# Mutating a minibinder against HypA

The target is the hydrogenase maturation factor HypA from Eubacteriales.

Target sequence: MHEMSLMGGVFEVIGQTLSQHKIKRVLQVKLKVGELTNAEPDALQMAFEAFSKGTVCDGAELIIERVPVTGRCRSCHQEFKIKSLFFLCPNCSDNNIEVIEGEELLLESLEVE

Starting binder sequence: NRPRLNPMALILNVPPEEDEGPPPGSPGHVIVPIDPEKTPEELEEELRRKMKEARLSKKTQRKLLRRLRRFLRRIQ

Here is the predicted structure of the unmutated complex.
Amino acid sequence: MHEMSLMGGVFEVIGQTLSQHKIKRVLQVKLKVGELTNAEPDALQMAFEAFSKGTVCDGAELIIERVPVTGRCRSCHQEFKIKSLFFLCPNCSDNNIEVIEGEELLLESLEVE
Amino acid sequence: NRPRLNPMALILNVPPEEDEGPPPGSPGHVIVPIDPEKTPEELEEELRRKMKEARLSKKTQRKLLRRLRRFLRRIQ
């Protein structure tokens, strides 16, 4: 499952971060999730619970901040939120659109005890 | 004043290649720690090194570098 693979990467980073510190528990994990990842929040929550079980992350809160997809028209250079299945510039109707935000997953912060 | 750690790590999903598939043992993602003390050029070089070690195709390497550059431009 796509969300399980992404969460595997998240826990890889968590493990590396925790190895540098003596941490008793993780209380909160914050992710920024680009909407173009197509990762569903409920599936990410389920994956988080599965990976966290039996670790210092067990019972921790997962905070997901969704990042909307922003495009830039290569013809008129306008930036806009992409809200449809068809990537068309709302200013000039060209279809030559570059995605500039909303495609990545970032592990932003951990709140620890 | 709760203790907070800021890993600030970008997880780049490695797409499957339609014509070959990923090399055996290749990772499903590449992790780029966003170290504020490093320049964008240094972060790009770290990504290149990781992708070469993972034996990702040149096509995949170009895709992931483009994604990293876009991300760095947005947070600066």

All structures and binding effects described here are inferred by computation, not observed in experiments.

## The binder's first strand and a nearby loop

The first variant carries M8R. Binder M8 lies against target L106 and E108, and its backbone hydrogen-bonds to that of target L107. The predicted effect is that binding gets stronger. Arginine keeps the backbone bond and forms a salt bridge with E108, although binder R67 loses its bridge to target E104. A positive charge probably suits this acidic neighbor better than methionine does. The M8R design becomes the incumbent, the best so far and the basis for further mutations.

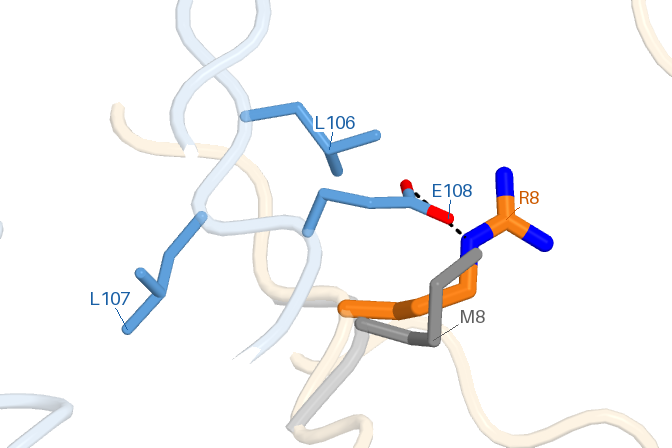
M8R, with the old side chain in gray, the new one in orange, and target L106, L107 and E108 in blue. Only one of the repeated predictions is pictured each time, with dashes for its possible hydrogen bonds; the text goes by what most predictions agree on, which may be fewer bonds.

Farther along the strand, N13Y replaces an asparagine that only grazes target H2 and L6. Should the binder carry it, its computed affinity holds about steady. The ring settles against target H2, S5 and L6, and binder I11 and G28 gain contacts nearby. Extra contact evidently need not bring a benefit, and the incumbent stays.

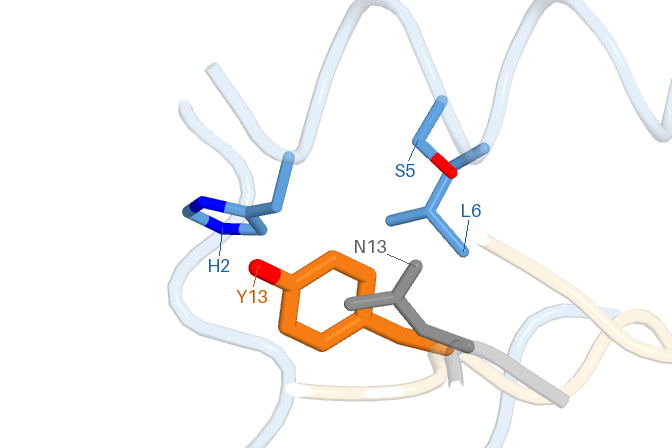
N13Y beside target H2, S5 and L6.

I34R changes a loop isoleucine that brushes target L106. It is expected to weaken binding greatly, and is discarded. The binder can no longer be placed reliably on the target. So slight an original contact does not explain this; perhaps isoleucine supports the binder's own fold.

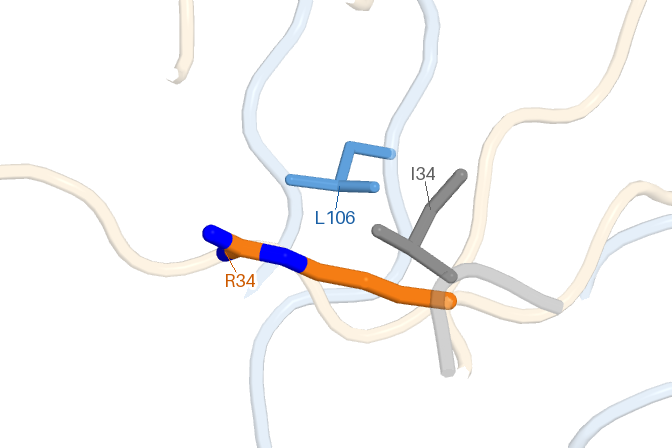
I34R laid onto the earlier design's pose, near target L106.

Back on the first strand, I11Y alters a residue that rests on target G9, V10 and L105 and pairs with the L105 backbone. The calculations indicate that it disfavors complex formation. Tyrosine keeps those contacts and adds hydrogen bonds to the G9 and V10 backbone, but binder H29 and I31 lose packing against the same target helix. The larger ring may push the binder's second strand away, so I11 stays.

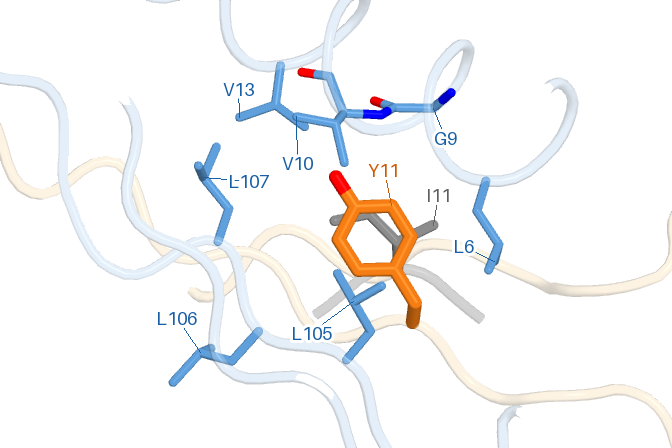
I11Y among target residues including G9, V10 and L105.

Next door, L10Y replaces a leucine that leans on target E104. This variant's modelled grip is looser than the incumbent's. Tyrosine finds no lasting contact, while binder P7 slips off target S109 and L110, and binder F71 off target L106. The bulky ring seems to disturb the surrounding fit, and leucine is retained.

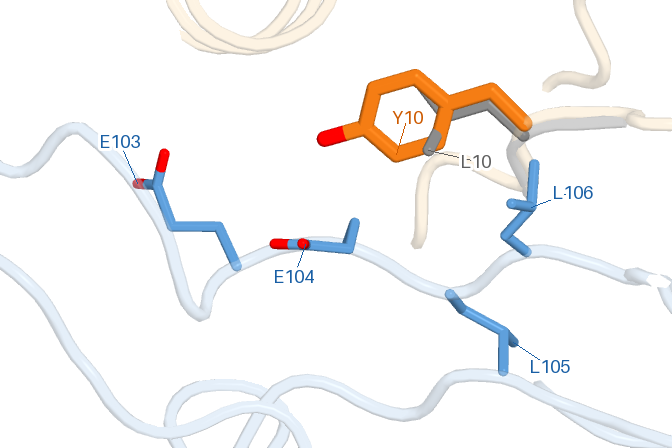
L10Y opposite target E103, E104, L105 and L106.

A9D puts an acid where alanine touches target V13 and shares a backbone hydrogen bond with target L107. With this mutation, the binder is predicted to bind far more loosely. No trustworthy bound arrangement emerges. A plausible cause is the cost of stripping water from a carboxylate beside hydrophobic residues. The incumbent keeps A9.

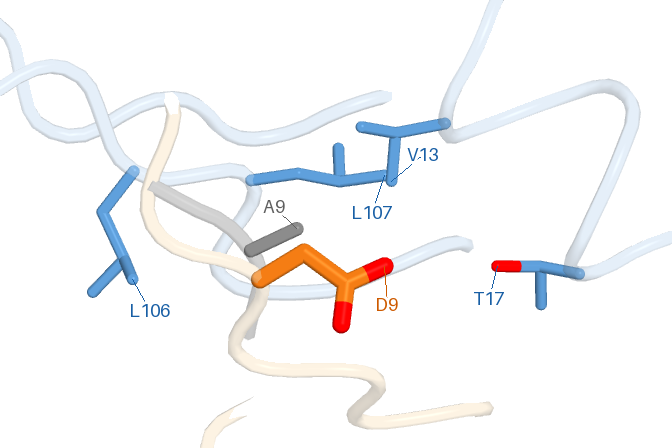
A9D near target V13, T17, L106 and L107.

## The N-terminus, second strand and second helix

P3R sits at the start of the first strand, where proline contacts target V112 through both packing and a backbone hydrogen bond. The likely effect, by computation, is stronger binding. Arginine preserves both interactions, while binder I31 loses contact with target G9. These contacts do not explain the gain, though added positive charge may suit this acidic target. P3R joins M8R in the incumbent.

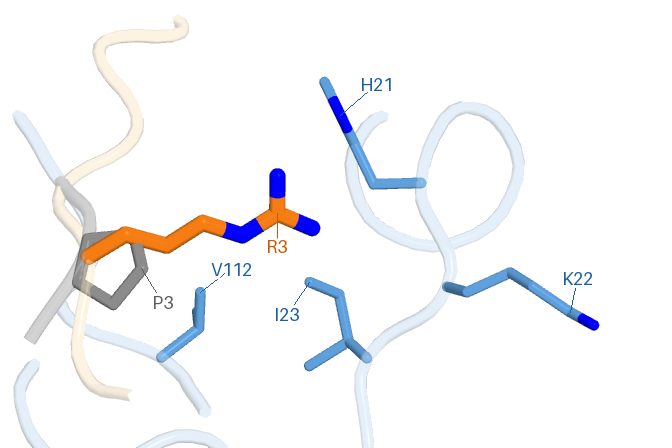
P3R with target H21, K22, I23 and V112.

On the second strand, H29Y replaces a histidine that covers target G9 and hydrogen-bonds to target E12. Should the binder carry it, predicted affinity stays roughly level. Tyrosine still bonds to E12 and spreads over target S5, G8 and G9, but binder I11 loses target V13. Gains and losses may cancel, and the mutation is not kept.

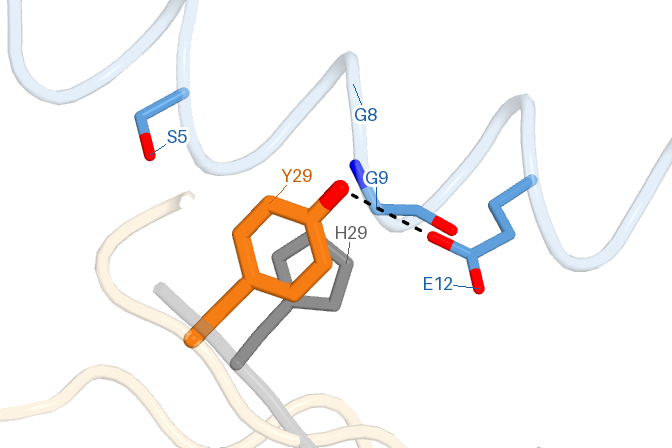
H29Y against target S5, G8, G9 and E12.

In the N-terminal loop, R2Q changes an arginine that touches target L27 and forms a salt bridge with target E111. It is expected to leave binding much as it is. Glutamine still meets L27 and hydrogen-bonds to E111, suggesting that a neutral polar partner suffices here. The incumbent is unchanged.

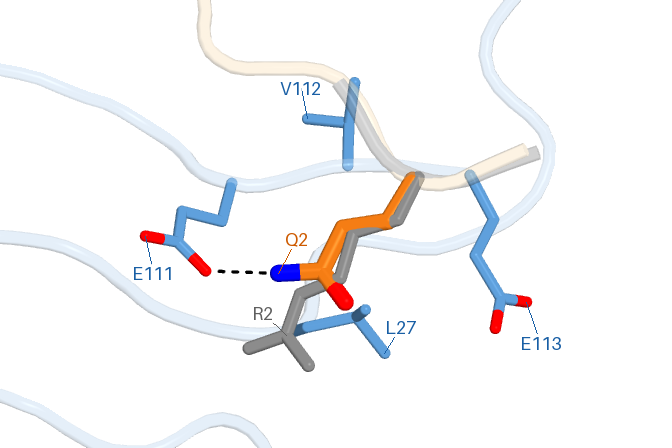
R2Q near target L27 and E111.

In the second helix, F71L shrinks a side chain that rests on target L106. The calculations indicate that the complex forms less favorably. Leucine contacts target E104 instead, and among other shifts, binder I11 loses target V13 and binder H29 loses its bond to target E12. Phenylalanine's reach is probably needed to cover hydrophobic L106, so F71 stays.

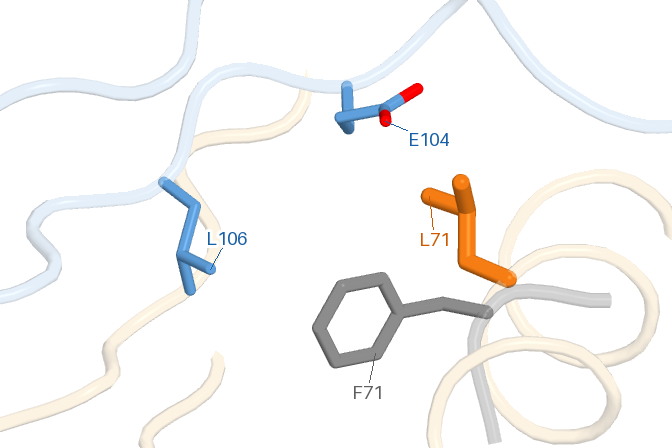
F71L beside target E104 and L106.

N1D makes the binder's first residue acidic, where asparagine only skims target V112 and E113. The variant's predicted grip is scarcely tighter or looser than before. Aspartate remains just as peripheral, which probably explains the indifference, although binder R74 gains contact with target I100. It is not carried forward.

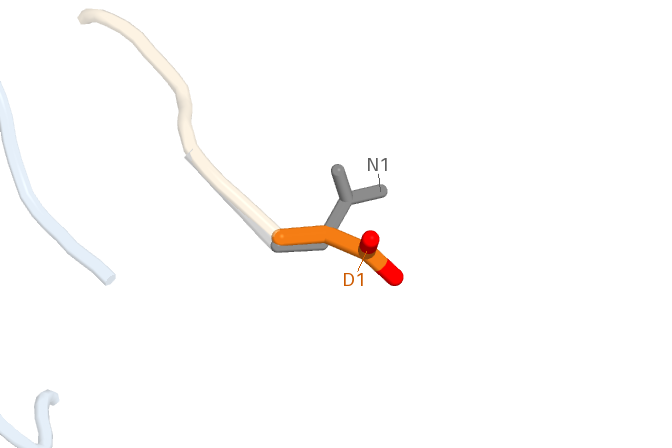
N1D, with no target residue close enough to be drawn.

## Along the strand pairing and its flanking loops

P7I replaces a first-strand proline lying against target L107, S109 and L110. Once it is made, the binder is computed to bind more tightly. Isoleucine keeps L107 and L110, reaches T17 on the target's helix, and makes a backbone hydrogen bond with target E108. Proline has a constrained backbone and no amide hydrogen, so removing it may help the strand settle, without any single new contact being decisive. The incumbent now carries M8R, P3R and P7I.

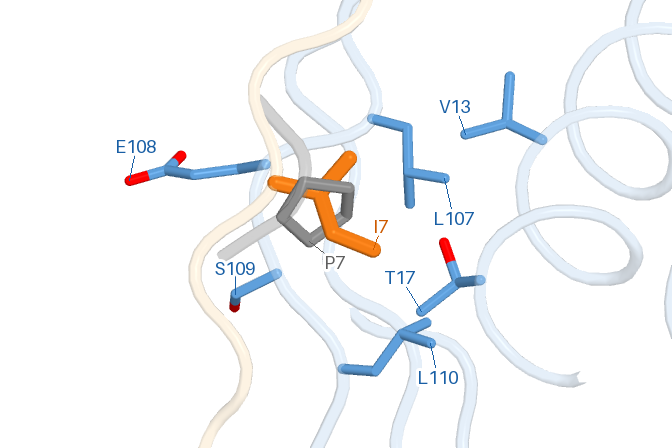
P7I among target residues including T17, L107, E108 and L110.

R4V removes a first-strand arginine that touches target S109 and sits near the like charge of target K30. The predicted effect is that binding gets neither stronger nor weaker. Valine lies against target E111 instead. Relief from repulsion may be offset by losing a positive charge near the target's glutamates. R4 remains.

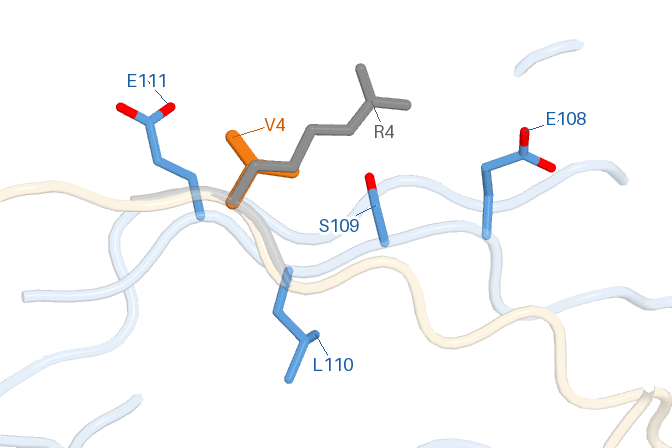
R4V opposite target E108, S109, L110 and E111.

N1Q lengthens the terminal asparagine, which has only glancing contact with target V112 and E113. Should the binder carry it, modelled affinity hardly moves. Glutamine engages them no more closely, again suggesting that this position contributes little. The incumbent stands.

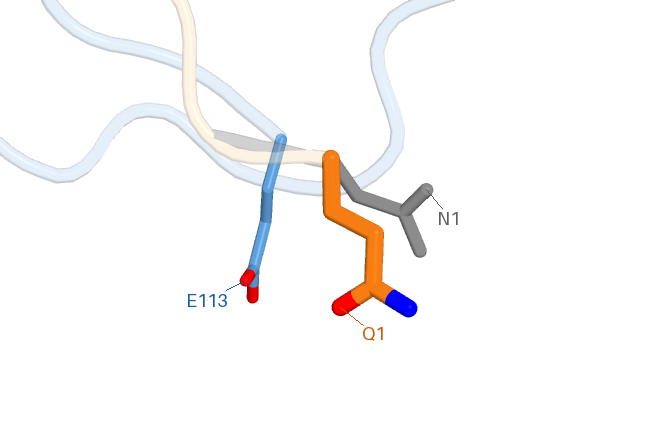
N1Q near target E113.

A9Q returns to the alanine that meets target V13 and the backbone of target L107. It is expected to leave binding about the same. Glutamine keeps both interactions while neighbors adjust: binder I11 gains target V13, for example, and binder I7 loses target T17. Since a larger neutral residue fits, aspartate's problem is more likely charge than size. Alanine is retained.

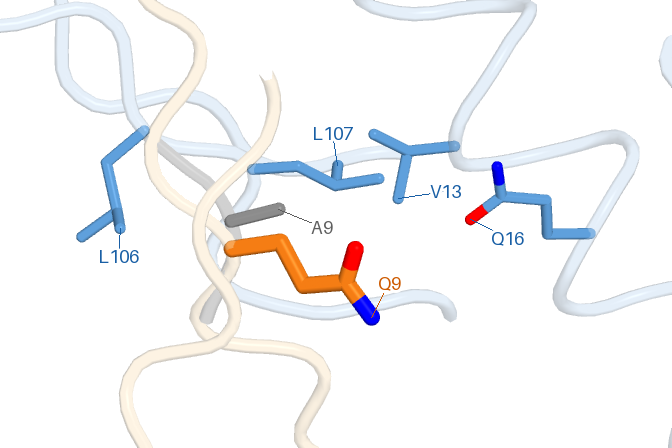
A9Q with target V13, Q16, L106 and L107.

I7H exchanges the isoleucine that contacts target T17, L107 and L110 and bonds to the target's E108 backbone. The calculations indicate that it is roughly neutral toward complex formation. Histidine leans on target T17 and H21, giving up the other contacts, including the backbone bond. That bond therefore seems dispensable; what both residues share is freedom from proline's constraint and reach toward the target's helix. I7 stays.

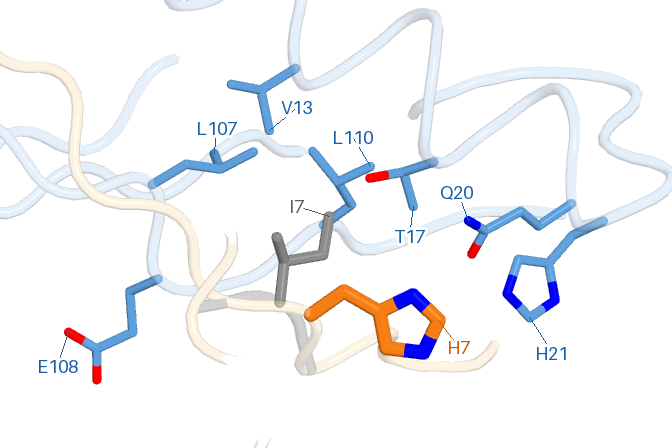
I7H among target residues including T17, H21, L107 and L110.

P15E changes a loop proline with no stable target contact. With it in place, the binder is predicted to bind as before. Glutamate just grazes target H2, and binder N13 gains contact with target L6. The position probably lies too far out to matter much, and the mutation is left behind.

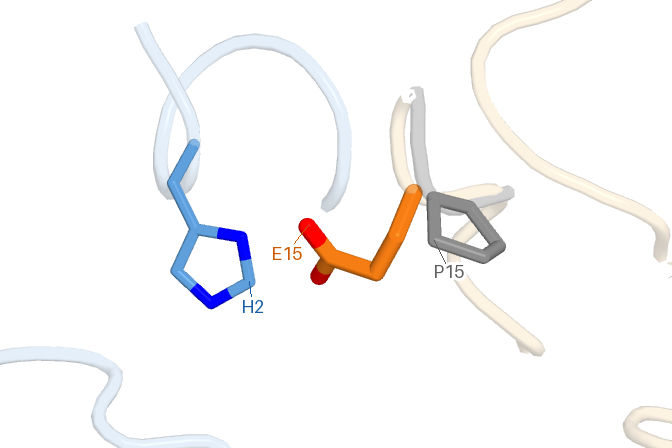
P15E near target H2.

## The whole interface

The best design combines P3R, P7I and M8R, and is predicted to bind far better than the starting one.

Final binder sequence: NRRRLNIRALILNVPPEEDEGPPPGSPGHVIVPIDPEKTPEELEEELRRKMKEARLSKKTQRKLLRRLRRFLRRIQ

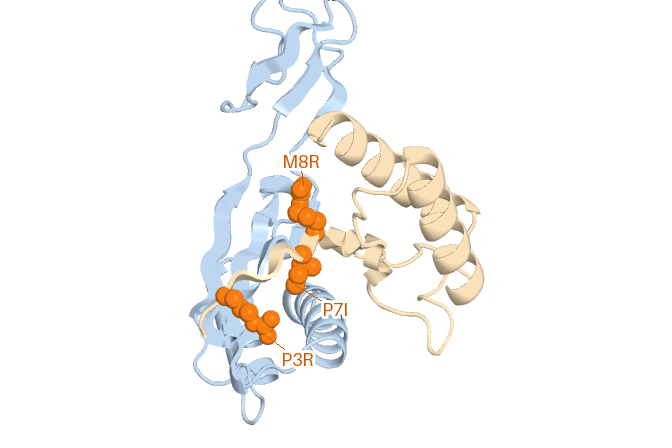
The final complex, with the target in pale blue, the binder in pale orange, and the side chains changed by P3R, P7I and M8R as orange spheres.

The predictions favor a binder whose first strand pairs with the target strand running from L105 to V112, through backbone hydrogen bonds at binder positions 3, 5, 7, 9 and 11. Along it, they prefer arginine to proline at 3, and isoleucine or histidine to proline at 7. They also favor an uncharged residue at 9, and aliphatic side chains over tyrosine at 10 and 11. Binder H29 and I31 cover the target helix around G9 to V13, while the ring of binder F71 covers target L106.

Around this core, the models place positive charge against the target's glutamates. Binder R70 pairs with target E98 and E103, and binder R74 with target E79 and E101, though no variant tests either position. Arginine is favored over methionine at binder position 8, even though its bridge to target E108 does not persist in the final model.

The predictions argue most strongly against aspartate at binder position 9 and arginine at 34, and also against shrinking F71 to leucine. The substitutions tried at binder positions 1, 2, 4, 13, 15 and 29 make little predicted difference, even when they add contacts.